Tuning a nanobody against a Sesamum dynein light chain

The target is a dynein light chain from Sesamum, or possibly one domain of it: MSDYASITSAAQSRGKQVDVKLVEMKRDMMDDAINIAVDALSMFSVHQDVAEYMKKMFDKKHGAPWHCIVGHYFGSYVSHEKDSFIYFHVDNTAVLLYKSGVIVRG

The starting binder is a nanobody, with both chains numbered sequentially rather than by an antibody scheme: QVQLVESGGGLVQAGGSLRLSCAASGFTVEDNFMAWYRQAPGKEREWVAAIDDIDGEPKYADSVKGRFTISRDNAKNTVYLQMNSLKPEDTAVYYCYVRTDGAYWGQGTQVTVSA

Predicted starting complex, target first:
């Protein structure tokens, strides 16, 4: 409940429109994804920097390994863990975020 | 309960300095994304500086790099914005921002830089 109110307030206070296209994750993670994306898009002009920031924040907060793609238009088809996938737009920017795979340490 | 209280704004001549403070309660500044934004008359609110909870490295908008420094004092749970070499175009209301599991703004503090 409070997470939705916070997301709405944050997105509106910066005049951003958010459109969730497909989601398979719990509300608290969805709220995190949207808030972090809005923050990152205000800080970085390069989409790769936005994606890196989102991936790193999600790895820290929700456990690695996450993957993030940011752009205006792309097709995707990925495998992901249960409750660990979201695809959404912030204005004209598409953000794909999902958790998949095993961390391999050498 | 998340609260942010900005202070340190005022009137200063071009070339001068000010230090803004953001006293935080309801969360730990060290563990959360903290930022300063500003809004000039007739303009949209814009990002100025941030310090995140990932690597703790300060980040700055191009317009303030080399002149402004964001820092935090974890013992006082306070974030600072040191503003040096101030210019008239830095005139704005400055807002402290935190993103915890939600997004929160302070009330703002006015900075006015006269020629």
């Amino acid at each position: 409940m409070s997470d939705y109110a916070s997301i709405t307030s944050a997105a509106q206070s910066r005049g951003k429109q958010v459109d969730v296209k497909l989601v398979e994750m719990k509300r608290d993670m969805m709220d995190d994804a949207i808030n972090i994306a809005v923050d990152a898009l205000s800080m970085f002009s390069v989409h790769q920097d936005v994606a890196e920031y989102m991936k790193k924040m999600f790895d820290k907060k929700h456990g690695a390994p996450w993957h993030c793609i940011v752009g205006h238009y792309f097709g995707s088809y990925v495998s992901h863990e249960k409750d660990s996938f979201i695809y959404f737009h912030v204005d004209n920017t598409a953000v794909l975020l999902y958790k998949s795979g095993v961390i391999v340490r050498g | 309960q998340v609260q942010l209280v900005e202070s340190g704004g005022g009137l200063v001549q071009a070339g001068g300095s000010l230090r803004l403070s953001c006293a935080a309660s309801g969360f730990t500044v060290e563990d959360n994304f903290m930022a300063w934004y500003r809004q000039a008359p007739g303009k949209e609110r814009e990002w100025v500086a941030a310090i995140d909870d990932i690597d703790g490295e300060p980040k700055y908008a191009d317009s303030v790099k080399g002149r402004f420094t964001i820092s935090r004092d974890n013992a006082k749970n306070t974030v600072y914005l040191q503003m040096n070499s101030l210019k008239p175009e830095d005139t704005a209301v400055y807002y402290c921002y935190v993103r915890t599991d939600g997004a929160y703004w302070g009330q703002g503090t006015q900075v006015t830089v006269s020629a």

All structures and binding outcomes here are computed predictions, and none has been measured.

Is Y97W likely to make the binder stickier toward the target? No, it is predicted to be far less sticky. Tyr97, in the binder's CDR3 loop, packs against target Arg14 and Asp39 and hydrogen-bonds to both. With tryptophan there, the variant finds no reliable binding position, perhaps because the double ring is too bulky.

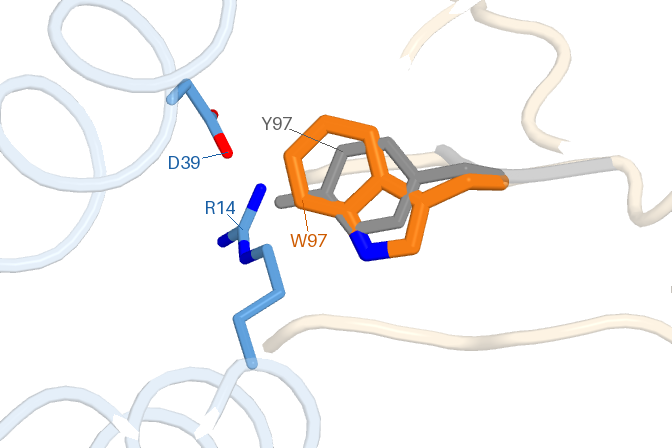
Y97W overlaid on the earlier pose, with the old side chain in gray, the new one in orange and target Arg14 and Asp39 in blue. In every panel, a dashed line is a polar contact in that particular model; only those that persist from model to model count as bonds in the text.

If we introduce Y97F and G102Y together, should we expect the binder to improve? No, expect a steep decline. Phenylalanine removes the hydroxyl of Tyr97, while tyrosine adds a large ring at CDR3's Gly102, which only grazes target Ser6 and Asn35. No convincing complex emerges, and this variant cannot tell us which replacement is responsible.

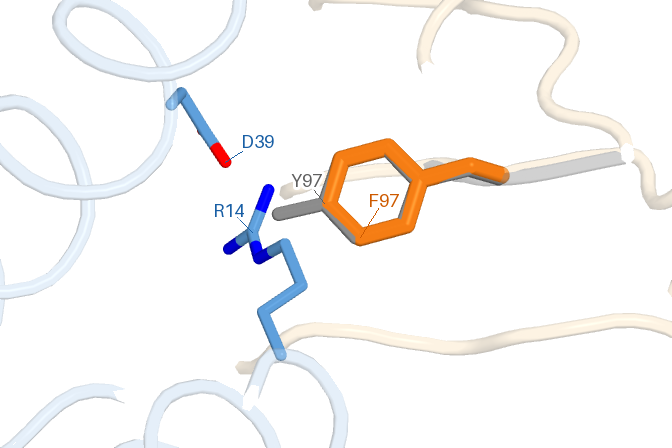
Y97F overlaid on the earlier pose, with target Arg14 and Asp39.

Were the binder to carry D53E, how would it fare against the baseline, the best design so far? It is predicted to do better. In CDR2, Asp53 has a backbone-mediated hydrogen bond with target Lys60, whereas Glu53 forms a salt bridge with target Lys61, plausibly thanks to its longer reach. The binder also shifts: its Ile54 now packs on that lysine and its Asp55 pairs with target Lys60, though its Trp105 stops packing on target Ser13. Glu53 joins the baseline.

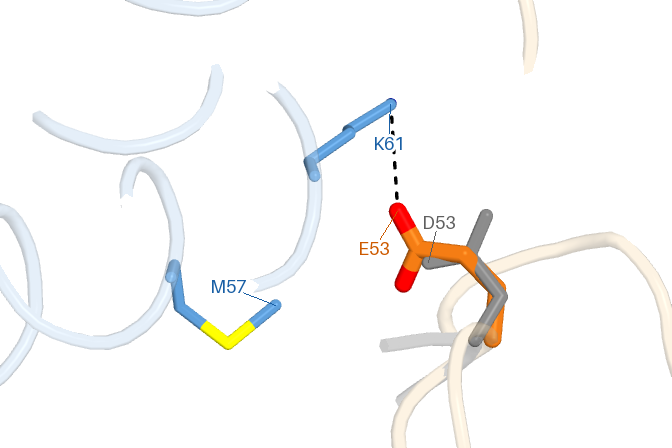
D53E with the old binder overlaid on the new pose, showing target Met57 and Lys61.

Is I54L likely to tighten the binder's hold? Yes, a tighter hold is predicted. Ile54 in CDR2 rests on target Met57, Lys60 and Lys61, while leucine lies against target Tyr53, Lys56 and Met57. Both are hydrophobic, so leucine's different branching may simply fit this helical surface better.

The binder moves again, giving up both new salt bridges and a hydrogen bond from its Tyr37 to target Ser42. In exchange, Tyr37 packs on target Arg14, and binder Glu53 gains packing on target Met57 and a backbone hydrogen bond with target Lys60. Leu54 is kept.

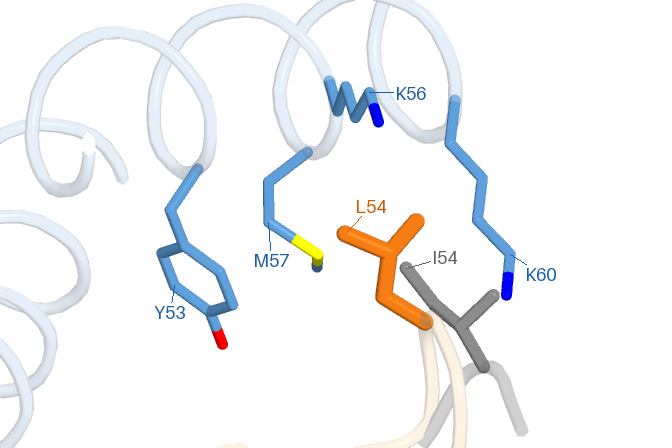
I54L with the old binder overlaid on the new pose, showing target Tyr53, Lys56, Met57 and Lys60.

If we now make Y97F alone, should we expect an improvement? Yes, an improvement is expected. Phe97 keeps the packing on target Arg14 but loses both hydrogen bonds and the contact with target Asp39, so the hydroxyl appears dispensable. As the pose adjusts, binder Asp52 hydrogen-bonds to target Tyr53, and binder Leu54 gains a backbone hydrogen bond with target Lys60. Binder Arg99 loses some contacts and comes close to the like-charged target Arg14.

Phe97 is carried forward. This casts suspicion on G102Y in the earlier pair, although CDR2 has also changed since then.

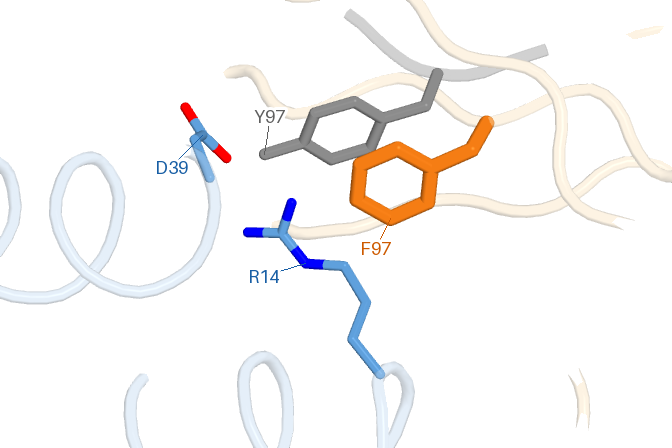
Y97F with target Arg14 and Asp39.

How would a binder carrying both E53D and D55E compare with the baseline? It is predicted to do worse. The shorter Asp53 only brushes target Met57 and Lys61, where Glu53 packs on the methionine. Nearby in CDR2, Glu55 makes a salt bridge with target Lys60 in place of an aspartate with no steady contact, but the hydrogen bonds from binder Asp52 and Leu54 disappear. The decline fits the earlier preference for Glu53, though the two replacements are not separated here.

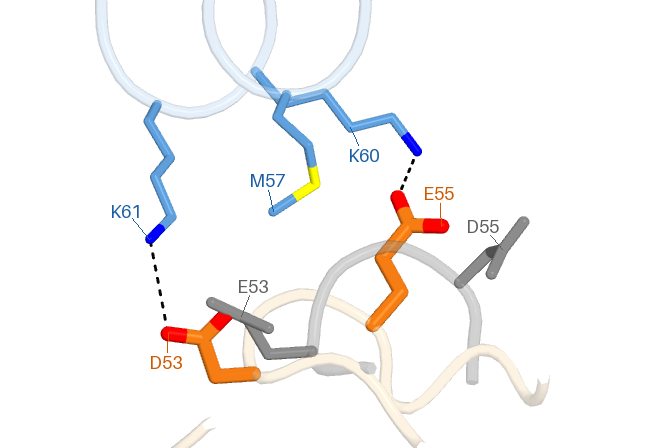
E53D and D55E with target Met57, Lys60 and Lys61.

Is F97L likely to make the binder stickier? No, predicted binding is essentially unchanged. Leucine packs on target Arg14 just as phenylalanine does, suggesting that a moderately sized hydrophobic group is enough and a ring is optional. Binder Asp52 loses its packing on target Tyr53, and binder Leu54 its backbone hydrogen bond, at little apparent cost. The baseline keeps Phe97.

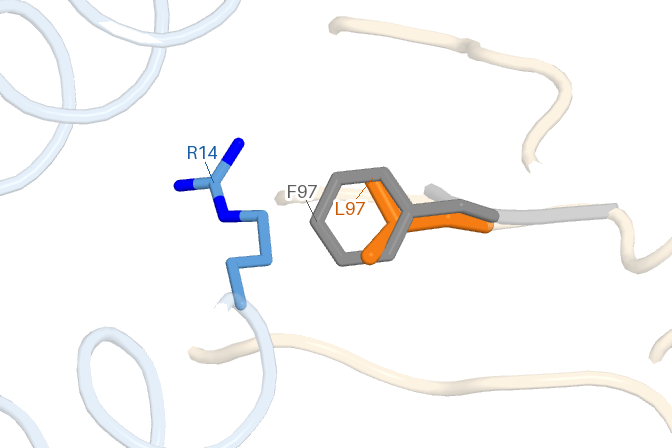
F97L with target Arg14.

Should we expect L54E to improve the binder? No, expect a large decline. Leu54 lies against target Tyr53, Lys56, Met57 and Lys60, and with glutamate the complex cannot be modelled with confidence. Two lysines might seem to invite an acid, but their stems are greasy, and together with the tyrosine and methionine they probably make a hydrophobic patch.

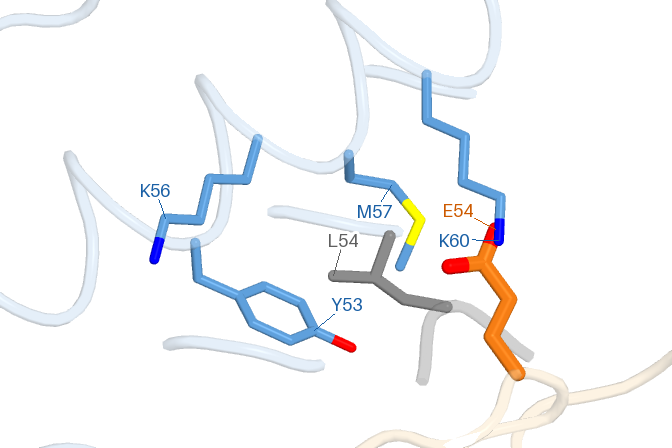
L54E overlaid on the earlier pose, with target Tyr53, Lys56, Met57 and Lys60.

With D52R, how would the binder fare against the baseline? It is predicted to do far worse. Asp52 in CDR2 packs against target Tyr53 and hydrogen-bonds to it, while the arginine variant has no dependable pose. A long, positive side chain may fit poorly where a short acid sits, especially near a helix rich in lysines.

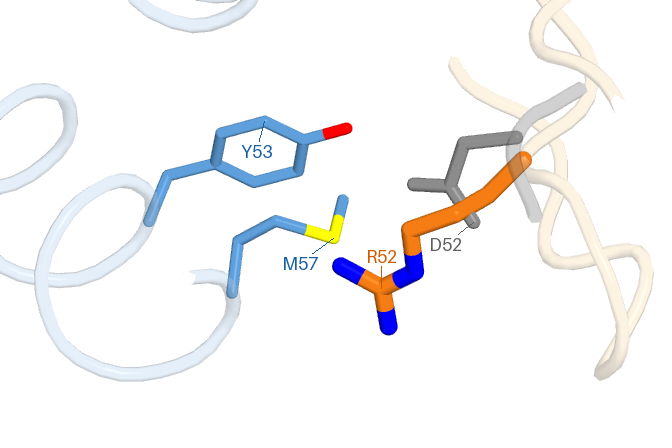
D52R overlaid on the earlier pose, with target Tyr53 and Met57.

Is L54K likely to strengthen binding? No, much weaker binding is predicted. Lysine puts a positive charge where leucine packs beside target Lys56 and Lys60, and no credible binding position remains. Since the opposite charge does badly too, the loss of hydrophobic fit is a likelier explanation than repulsion alone.

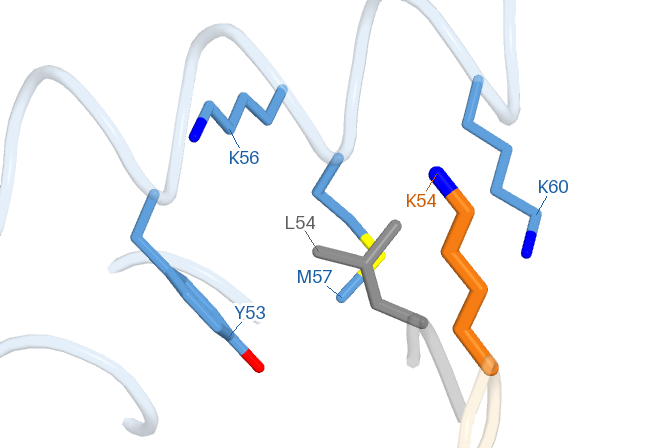
L54K overlaid on the earlier pose, with target Tyr53, Lys56, Met57 and Lys60.

If we introduce F33V, should we expect a gain? No, expect a sharp drop. Phe33 in CDR1 packs on target Asp39 and Met43, and the valine variant does not dock convincingly. Valine is also hydrophobic, but it is probably too short to cover the same surface.

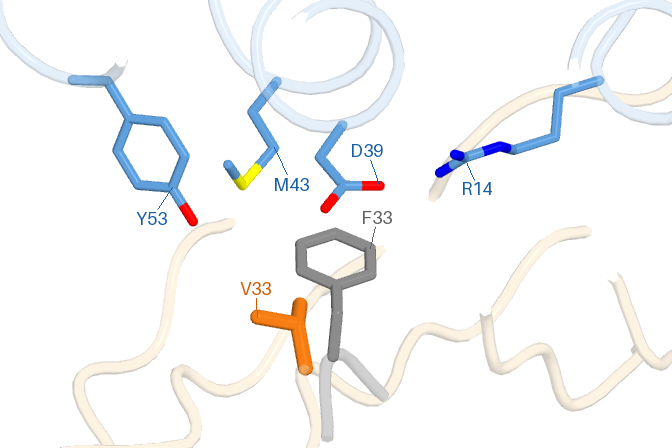
F33V overlaid on the earlier pose, with target Arg14, Asp39, Met43 and Tyr53.

Were the binder to carry R99G, how would it compare with the baseline? It is predicted to be far worse, with no trustworthy pose. Arg99 in CDR3 sits near two positive target residues, Arg14 and Lys61, but it also packs on target Asn35 and forms a salt bridge with target Asp39. Those contacts seem to outweigh any repulsion, and glycine may also make the loop floppier.

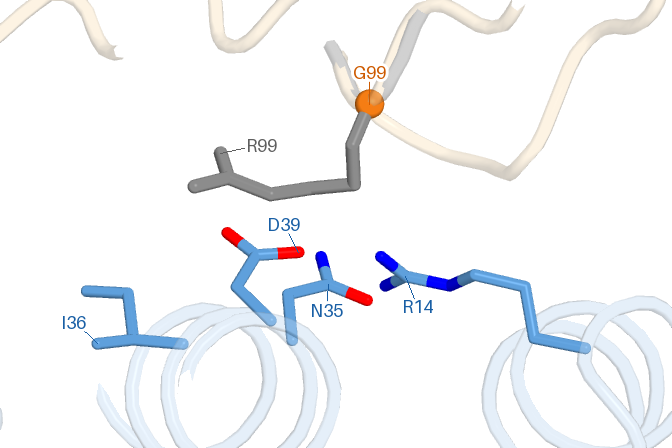
R99G overlaid on the earlier pose, with target Arg14, Asn35, Ile36 and Asp39.

Is D52T likely to make the binder stickier? No, it is predicted to be much less sticky, and its placement becomes uncertain. Threonine is small and can hydrogen-bond, yet it apparently cannot stand in for Asp52 against target Tyr53. Taken with the arginine result, this suggests that aspartate's charge or shape matters, whether for the contact or for the loop itself.

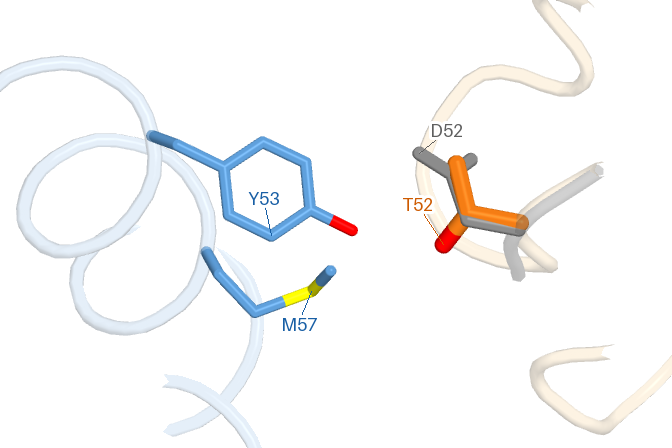
D52T overlaid on the earlier pose, with target Tyr53 and Met57.

If we pair D55E with A103V, should we expect the binder to improve? Yes, an improvement is expected. In CDR3, Ala103 packs on target Ala10, and the larger valine keeps that contact while also reaching target Asn35. Glu55 only skims target Lys56, where Asp55 has no steady partner. Binder Arg99 regains packing on target Ile36 and is no longer close to target Arg14, though the hydrogen bonds from binder Asp52 and Leu54 are lost.

The added packing is a plausible cause, but neither replacement is tested alone. Both enter the baseline.

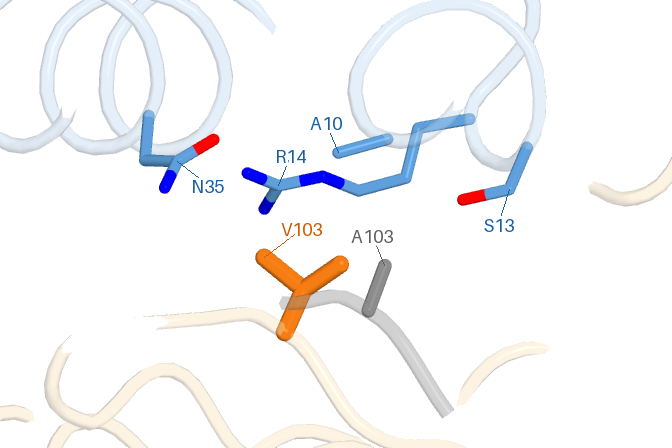
A103V with target Ala10, Ser13, Arg14 and Asn35.

How would the binder fare with F33Y against this baseline? It is predicted to do far worse, with no reliable complex. Tyrosine adds only a hydroxyl to the ring that packs on target Asp39 and Met43. The contacts do not show why this costs so much, but there may be no room or suitable partner for that polar group.

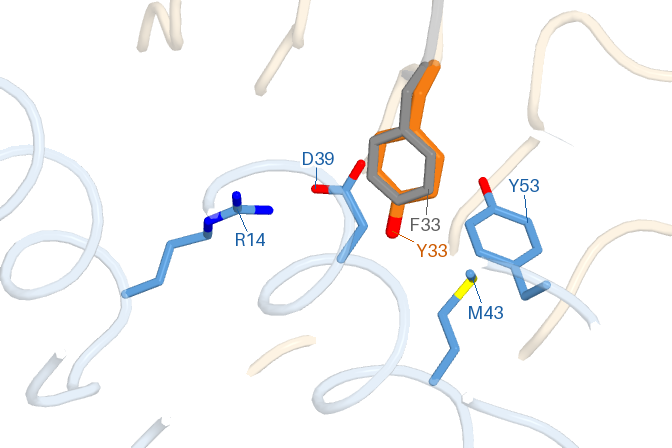
F33Y overlaid on the earlier pose, with target Arg14, Asp39, Met43 and Tyr53.

Is L54Q likely to give a firmer grip? No, a far weaker one is predicted. Leu54 now packs on target Lys56, Met57 and Lys60, and glutamine leaves the binder without a well-defined position. Glutamine is uncharged, so polarity alone seems enough to spoil this contact.

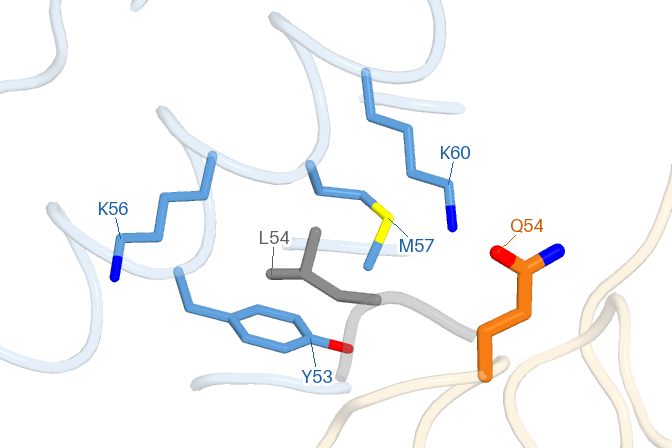
L54Q overlaid on the earlier pose, with target Tyr53, Lys56, Met57 and Lys60.

Should we expect L54W to improve the binder? No, expect a large decline. The variant still docks, but of leucine's three target partners, tryptophan packs only on Met57. Binder Arg99 trades packing on target Ile36 for target Asp39, and hydrogen bonds from binder Tyr37 to target Ser42 and from binder Glu53 to target Lys60 vanish. The patch appears to need the right size as well as hydrophobicity.

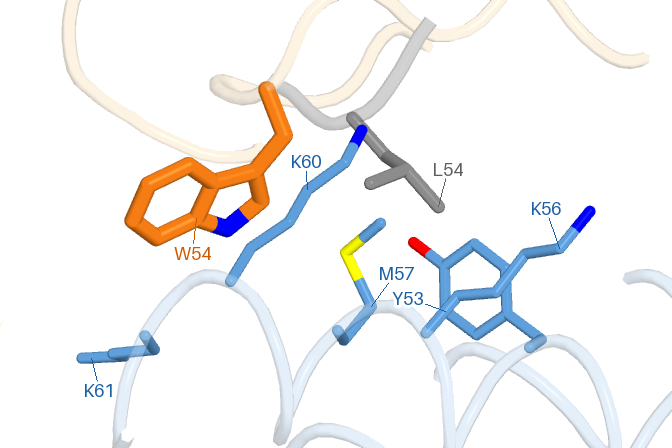
L54W with target Tyr53, Lys56, Met57, Lys60 and Lys61.

The best design overall carries D53E, I54L, D55E, Y97F and A103V. It has a confidently modelled interface and is predicted to bind far better than the starting nanobody.

Its sequence is: QVQLVESGGGLVQAGGSLRLSCAASGFTVEDNFMAWYRQAPGKEREWVAAIDELEGEPKYADSVKGRFTISRDNAKNTVYLQMNSLKPEDTAVYYCFVRTDGVYWGQGTQVTVSA

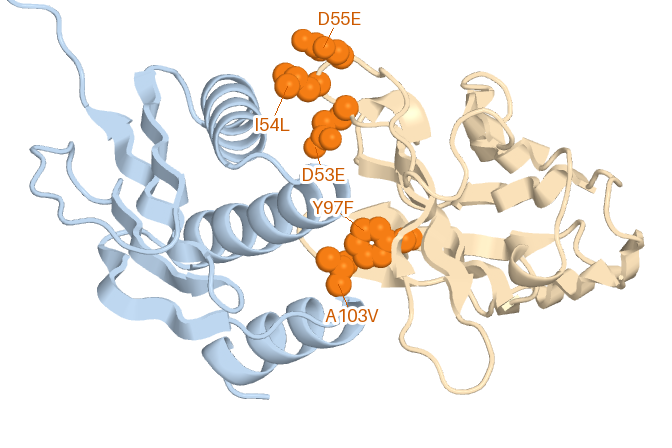
The whole final complex, with the target in pale blue, the binder in pale orange and the side chains that differ from the start as orange spheres.

For this target, the predictions favor closely fitted hydrophobic side chains at three binder positions: leucine at 54 against target Lys56, Met57 and Lys60, phenylalanine at 33 against target Asp39 and Met43, and phenylalanine or leucine at 97 against target Arg14. Among charged binder residues, they favor Arg99 paired with target Asp39, Asp52 beside target Tyr53, and Glu53 on target Met57. Binder Val103, on target Ala10 and Asn35, is supported only in combination with Glu55. The framework residues Tyr37, Trp47 and Trp105, along with CDR2's Lys59, complete the modelled interface but are never varied.

The predictions argue against polar or charged side chains at binder position 54, tryptophan at 54 or 97, valine or tyrosine at 33, arginine or threonine at 52, and glycine at 99. Tyrosine at 102 is also suspect. Overall, they favor small adjustments of length and shape over extra bulk, and good packing even at the price of a hydrogen bond or salt bridge.